Scientist: Our target is a phasin domain-containing protein from Comamonadaceae: MATRKTSSSTDAGGTGSLPDPMAALAGMQEAAAKSLQEMAQRMQGMDVTGTAALLLENSRKDMEAMVKASSLAREGLQSVVQRQTEMLKQSIEQWRDTLQSMPGQDMKGQLGKIDSMGRASFQQALEDIRELADLTARSQTEAFEIVRQRVNENVEQARQLLAQGMDAHKKR

The starting design is a 76-residue minibinder: MPALAELRALIAEVEAFLDAYPDPGTPAWDALSPEEQAEYRRRLSRYIFEHIYLQPRVARERRRERRRLRRRGGRG

The two are predicted to dock like this:
């Protein structure tokens, strides 16, 4: 069944320590699509020259980097989902264990167990949020480093082309 | 106590949710459509945010890299 938008859940910024993996993945996919679209447009208007061969080589390297970055982002999302599933299963077991210990308690004992459960759940939630944030940050960093390296290589190649043009000009 | 009945209902609801989907990381999970996987992630996030975190966040500064998860991880 189709679900209502729950953007109010993500808008409850007090819980924003759990990053939205869909936004991170969408950003990586959009960057890849934009790069491919730009490459296709350049190839449509290009003459067959030495410059065209160089642009084709750079475009292939850019595509390879984006594919690798997308794979790393997808693996990171899968790791987050697996960890979240385990957190939920562990929480259910803890809640069940706590509930099973209550029938043998008087009112004061029951209130004490409820308070202890609330404290333990809150402590666990803080640790889980930190762990999920760390997993997400590592995945995004690895994906971004691949893209950064490609950008640096493109900048260096552009500098070499400028130097080659300067040398050709000097040779008369 | 109404809070206990609500907690039992939540446990049953979460268990039904977990039973309705294959475990992530299995071939059966990979066979789900992207829309089904997205729905699982949405419901999973909601359960983690809204139902596991019962206390105000006021005491979170006391919670450092404590191994709360590791205290329970040895059981399962």
């Amino acid at each position: 069944m189709a679900t209502r938008k729950t953007s109010s859940s993500t808008d409850a910024g007090g819980t924003g320590s759990l990053p939205d993996p869909m936004a991170a993945l969408a950003g990586m996919q959009e960057a890849a699509a934009k790069s491919l679209q730009e490459m296709a447009q350049r190839m449509q208007g290009m003459d067959v020259t030495g410059t065209a061969a160089l642009l084709l080589e750079n475009s292939r390297k850019d595509m390879e980097a984006m594919v690798k970055a997308s794979s790393l982002a997808r693996e990171g999302l899968q790791s987050v989902v697996q960890r979240q599933t385990e957190m939920l299963k562990q929480s259910i077991e803890q809640w069940r264990d706590t509930l099973q210990s209550m029938p043998g308690q008087d009112m004061k004992g029951q209130l004490g167990k409820i308070d202890s459960m609330g404290r333990a759940s809150f402590q666990q939630a803080l640790e889980d949020i930190r762990e999920l944030a760390d997993l997400t940050a590592r995945s995004q960093t690895e994906a971004f480093e691949i893209v950064r390296q490609r950008v640096n290589e493109n900048v260096e190649q552009a500098r070499q082309l400028l130097a080659q043009g300067m040398d050709a000009h000097k040779k008369r | 106590m109404p809070a206990l009945a609500e907690l039992r209902a939540l446990i049953a609801e979460v268990e039904a949710f977990l039973d309705a989907y294959p475990d992530p990381g299995t071939p059966a999970w990979d066979a789900l459509s992207p829309e089904e996987q997205a729905e699982y992630r949405r419901r999973l996030s909601r359960y983690i945010f809204e139902h596991i975190y019962l206390q105000p966040r006021v005491a979170r500064e006391r919670r450092r890299e404590r191994r709360r998860l590791r205290r329970r991880g040895g059981r399962g």

How does it sit?

Colleague: Every structure and outcome here is computed, not measured. The binder lays its first and third helices against the target's helices. From helix 1, L7, I11, V14 and L18 cover a hydrophobic strip that includes target L88, I92 and W95. Beside it, binder E15 and D23 form salt bridges with target R96 and K89. Helix 3 runs from Y40, hydrogen-bonded to target T85, to Q55, against target G118 and F122.

Scientist: What happens with E15R in helix 1 and R72N in helix 3?

Colleague: The modelled interface deteriorates sharply, and the variant cannot be placed reliably. Binder E15 touched target I92 and paired with R96, while R72 had no lasting contact. Arginine facing arginine probably turns attraction into repulsion, though this step doesn't separate the edits. The start remains the running best.

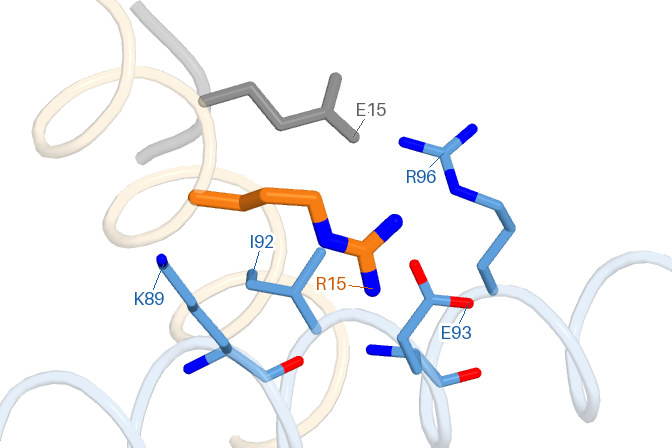
E15R is laid onto the earlier pose near target I92 and R96, with the old side chain gray, the new one orange and target residues blue. Each close-up shows one of several predicted models, with close polar atoms joined by dashes; some don't hold up in repeat predictions, and the text doesn't count them.

Scientist: And L18F in helix 1 with I48T in helix 3?

Colleague: The modelled interface improves, and both edits carry forward. Leucine reached only target L88, whereas the broader phenylalanine also meets T85 and K89. Threonine turns a nonpolar contact with target Q84 into a hydrogen bond. The pose shifts, pairing binder R62 with target D115 while binder L10, F17 and Y47 lose contacts. Neither edit can take sole credit.

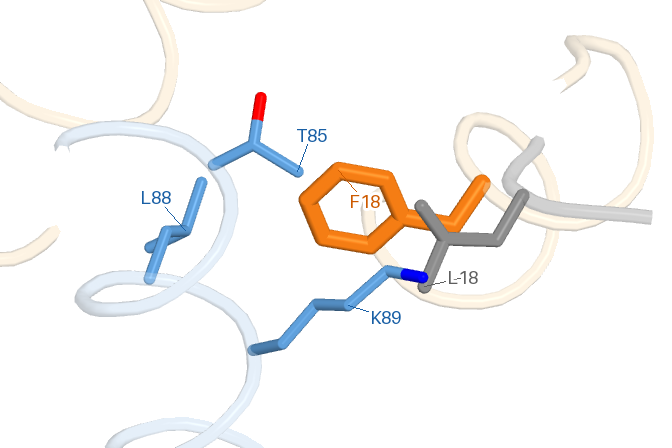
L18F is shown with target T85, L88 and K89.

Scientist: What about F18M together with R41Q in helix 3?

Colleague: The modelled interface is about the same, so neither is kept. Methionine holds target L88 and K89 but loses T85. Glutamine retains target V81, giving up M22 and the salt bridge to D20. The pose shifts and binder T48 loses its hydrogen bond, though Y47 regains target L88, perhaps compensating.

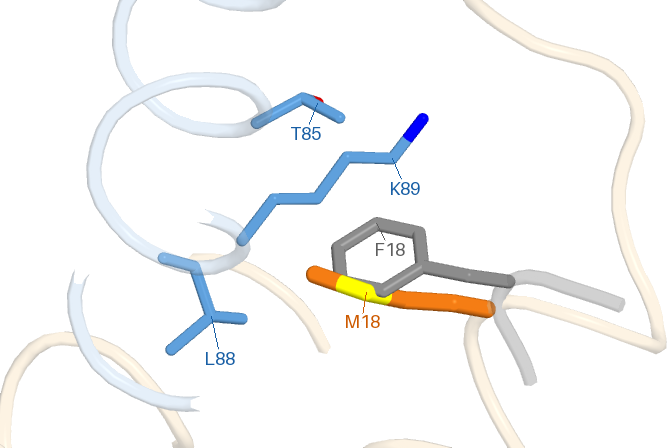
F18M appears beside target T85, L88 and K89.

Scientist: How does R8E, in helix 1, fare?

Colleague: The modelled interface deteriorates greatly, and R8 stays. Arginine lay against target L99, which the shorter glutamate hardly reaches. The binder shifts, and its H51, I52 and R62 lose packing against target S91, I129 and D115. Lost reach, reversed charge or both may be responsible.

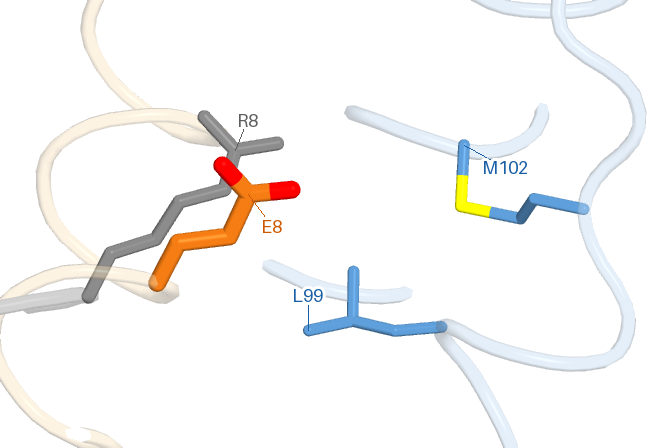
R8E is shown near target L99 and M102.

Scientist: What does R62A do in helix 3?

Colleague: It improves the modelled interface greatly and joins the running best. Arginine had a salt bridge with target D115. Alanine gives that up but nestles against L111, I114 and D115, while binder A59 and R63 gain contacts nearby. The small side chain plausibly lets the helix settle closer, outweighing contacts lost by binder I11 and H51.

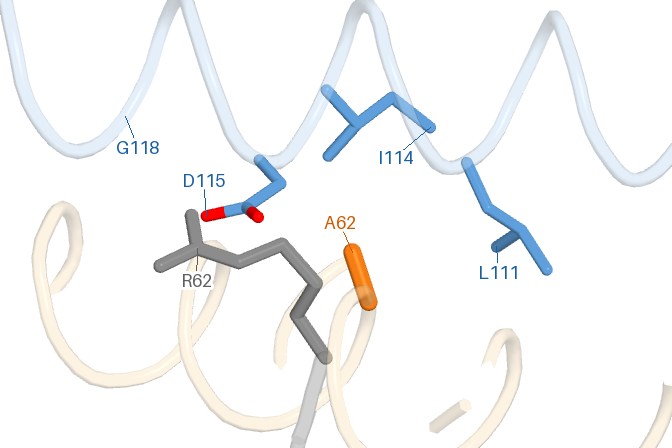
R62A is drawn with target L111, I114, D115 and G118.

Scientist: Back at binder position 8, what about R8Y?

Colleague: The modelled interface holds level, and arginine stays. Tyrosine rests against target L99 just as arginine does. Considering glutamate too, this suggests the position needs reach, or no negative charge, more than it needs a positive one.

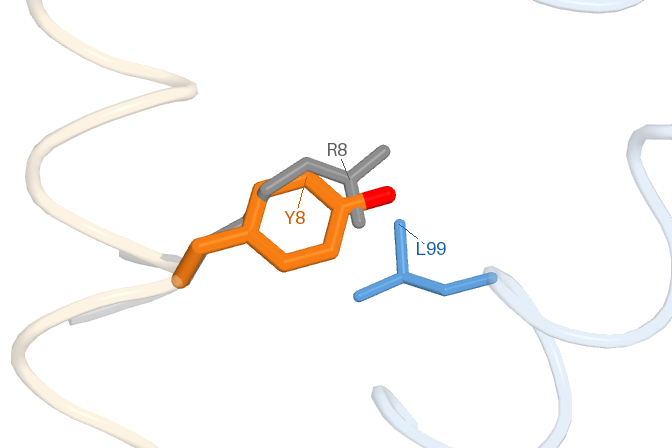
R8Y appears next to target L99.

Scientist: And F18Y?

Colleague: There is little change in the modelled interface, so F18 remains. Tyrosine keeps the ring's contacts and adds hydrogen bonds to the backbone of target T85 and K89. Those may be offset elsewhere, as binder E15 leaves target I92 and binder Q55 loses its bond to target F122's backbone.

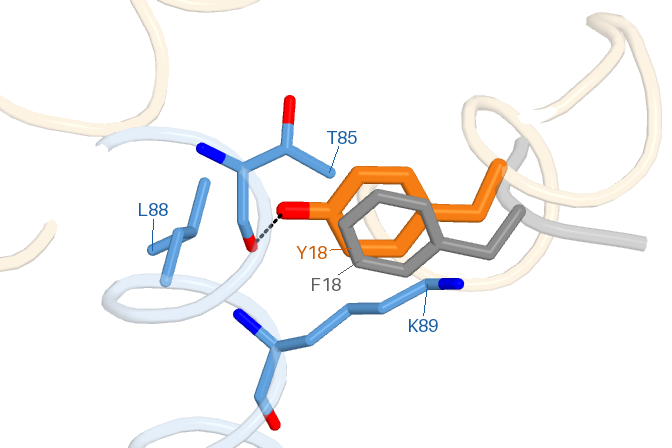
F18Y is shown against target T85, L88 and K89.

Scientist: What comes of D30Y, in helix 2?

Colleague: The modelled interface is essentially unchanged, as is the running best. Aspartate had no stable partner, and tyrosine reaches target Q78. A touch at this polar edge apparently adds little.

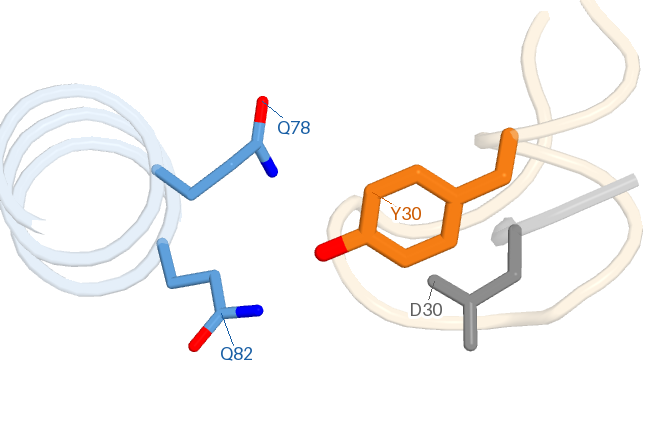
D30Y is drawn near target Q78 and Q82.

Scientist: And D30H?

Colleague: Again the modelled interface stays level, and D30 is retained. Histidine also reaches target Q78, so two different rings make that contact without evident benefit.

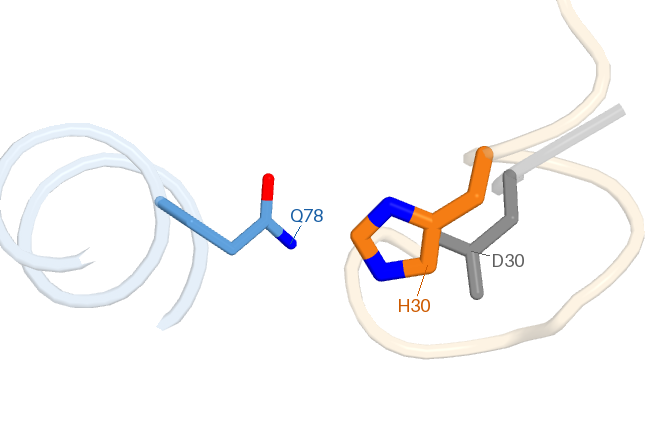
D30H appears with target Q78.

Scientist: How about R66W, far along helix 3?

Colleague: It leaves the modelled interface much as it was and isn't kept. Arginine lay against target L111 and G112, while tryptophan meets K108 and L111. Arginine's carbon chain may already cover that leucine adequately.

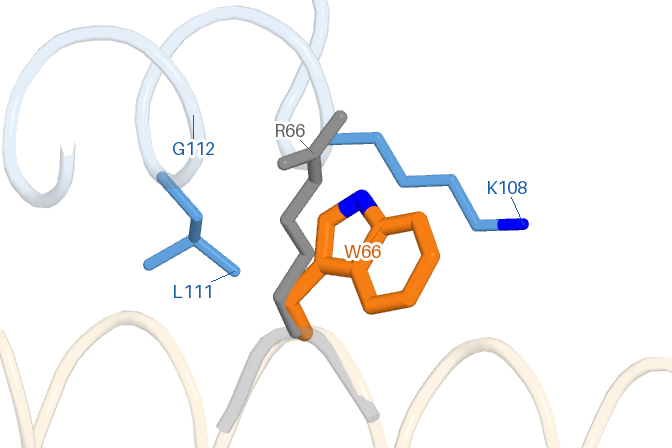
R66W is shown with target K108, L111 and G112.

Scientist: What does T48H do?

Colleague: The modelled interface hardly changes, so threonine stays. Histidine preserves the hydrogen bond to target Q84 and also leans against it, while binder Q55 loses its bond to target S121. Either polar side chain seems to suit Q84's amide.

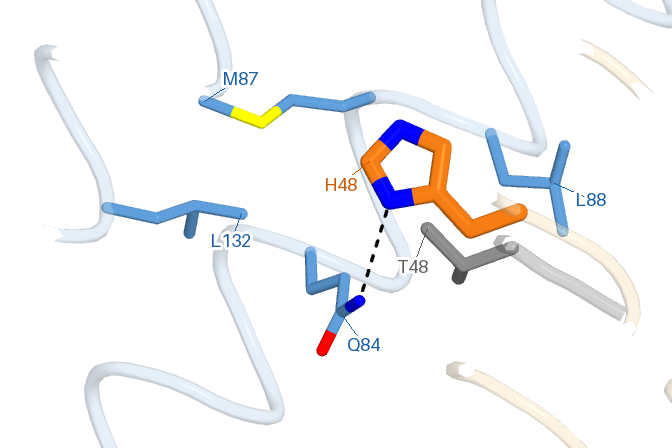
T48H is drawn among target Q84, M87, L88 and L132.

Scientist: And R66M?

Colleague: This step makes no real difference to the modelled interface, and R66 remains. Methionine keeps target L111 and trades G112 for D115. Binder Q55 and V58 gain target W95, but Q55 loses its backbone bond to target F122. All three residues tried at position 66 touch L111, which may explain the tolerance.

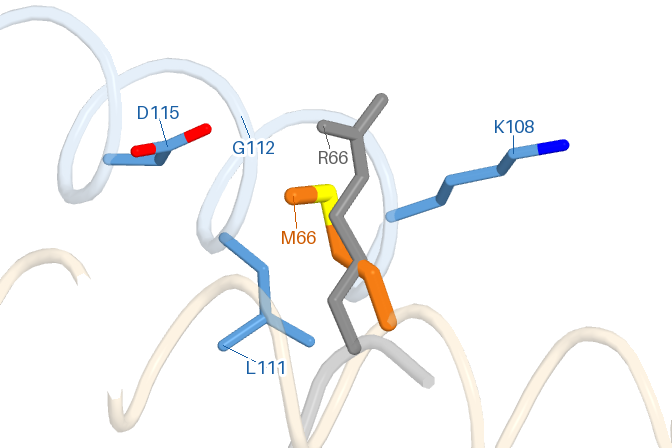
R66M appears near target K108, L111, G112 and D115.

Scientist: What about L44E, in helix 3?

Colleague: The modelled interface holds steady, and leucine stays. Both side chains lie against target Q84 and T85, and glutamate adds hydrogen bonds to T85's side chain and backbone. These polar partners probably offset the cost of bringing a charge into the interface.

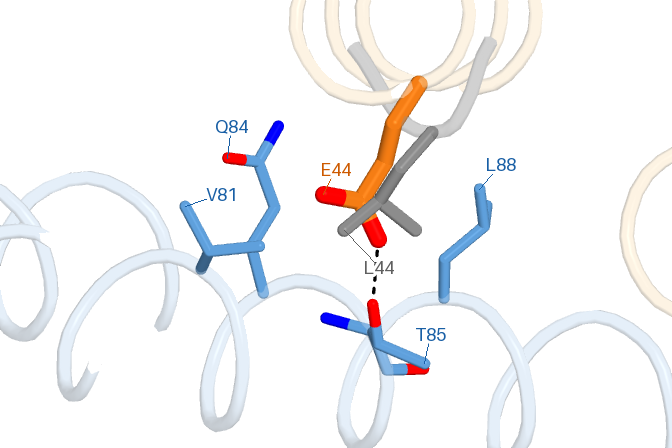
L44E is shown with target V81, Q84, T85 and L88.

Scientist: What happens with Q55L and A59I, both in helix 3?

Colleague: The modelled interface deteriorates severely, leaving no trustworthy pose, and both are dropped. Glutamine hydrogen-bonded to target S121 and the backbone of F122, which leucine's side chain cannot do. Alanine sat against target D115 and G118, where branched isoleucine may not fit. Either edit could be responsible.

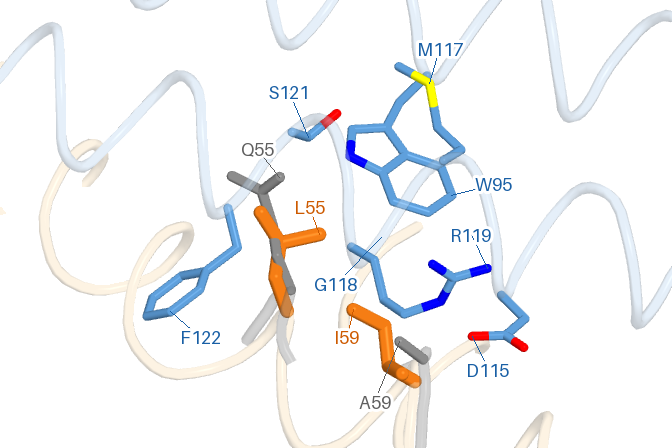
Q55L and A59I are laid onto the earlier pose near target D115, G118, S121 and F122.

Scientist: And L44M?

Colleague: The modelled interface comes out about even, so L44 remains. Flexible methionine keeps target Q84 and T85 and extends to L88. This position appears to accept both nonpolar and acidic side chains of roughly this size.

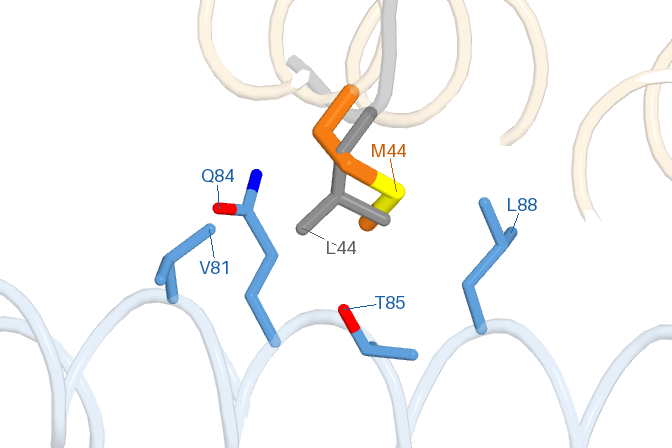
L44M is drawn beside target V81, Q84, T85 and L88.

Scientist: How does A59D fare?

Colleague: Here the modelled interface deteriorates, and alanine stays. Aspartate still touches target G118 but puts a negative charge beside D115, which alanine had simply rested against. Binder Q55 also loses its bond to target S121, although H51 gains contact with target S91. Repulsion in a tight space is the likely cause.

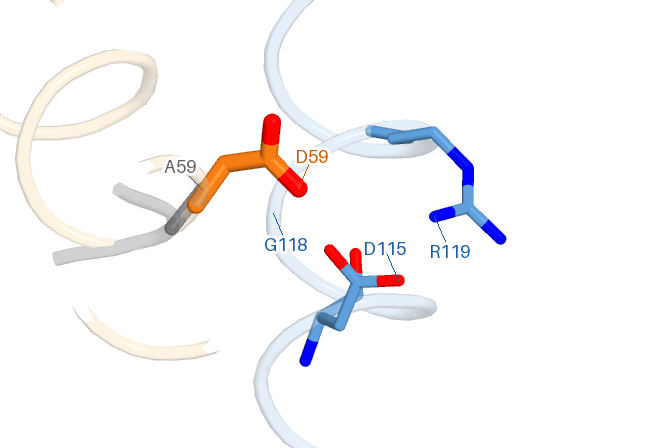
A59D appears with target D115, G118 and R119.

Scientist: What about E65I with L69F, in helix 3?

Colleague: The modelled interface is much the same, and neither carries forward. Isoleucine touches target L111 as glutamate did, while phenylalanine adds K108 and L111 to leucine's contact with M107. Binder Q55 gains target W95 but loses its bond to F122. The contacts don't explain why the added coverage brings nothing.

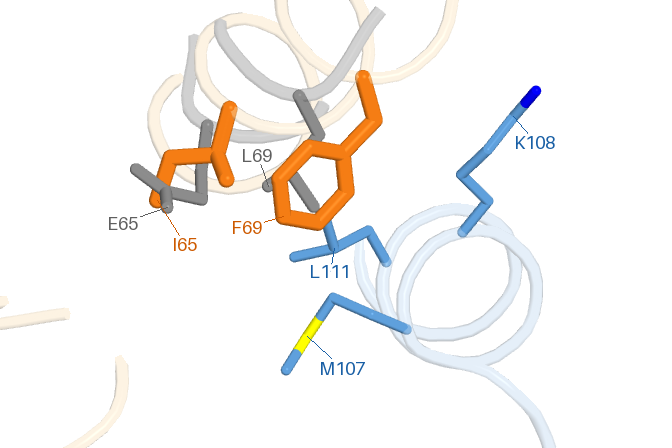
E65I and L69F are shown near target M107, K108 and L111.

Scientist: Which design is best overall?

Colleague: The one carrying L18F, I48T and R62A. Its modelled interface is confidently placed and greatly improved over the start: MPALAELRALIAEVEAFFDAYPDPGTPAWDALSPEEQAEYRRRLSRYTFEHIYLQPRVAREARRERRRLRRRGGRG

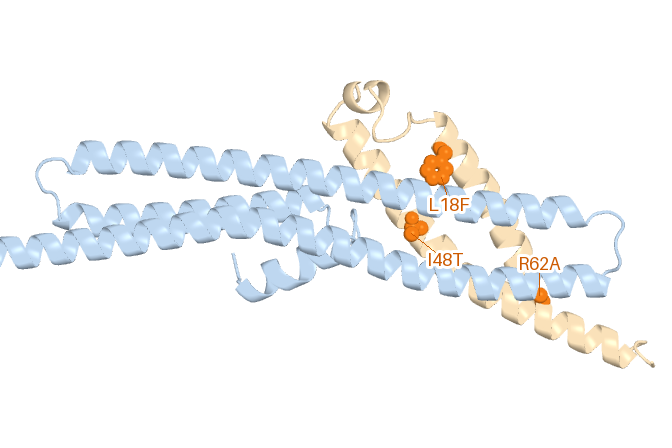
The final complex has the target in pale blue and the binder in pale orange, with side chains that differ from the start as orange spheres.

Scientist: So what does this target want from a binder?

Colleague: The predictions favor hydrophobic residues at binder positions 7, 11 and 14 over target L88, I92 and W95, with a large side chain such as phenylalanine at 18 and one at 8 that reaches target L99. Acidic binder residues at 15 and 23 complement target R96 and K89. Along helix 3, the favored design offers hydrogen bonds from Y40 to target T85, from T48 to Q84, and from Q55 to S121 and F122. It then presents alanines at 59 and 62 to the target helix between L111 and G118.

The predictions argue against acids at binder positions 8 and 59 and arginine at 62. Less certainly, since those edits came in pairs, they disfavor arginine at 15, leucine at 55 and isoleucine at 59. Binder positions 30, 44, 65, 66 and 69 tolerate the edits tried, but new contacts there bring no predicted gain.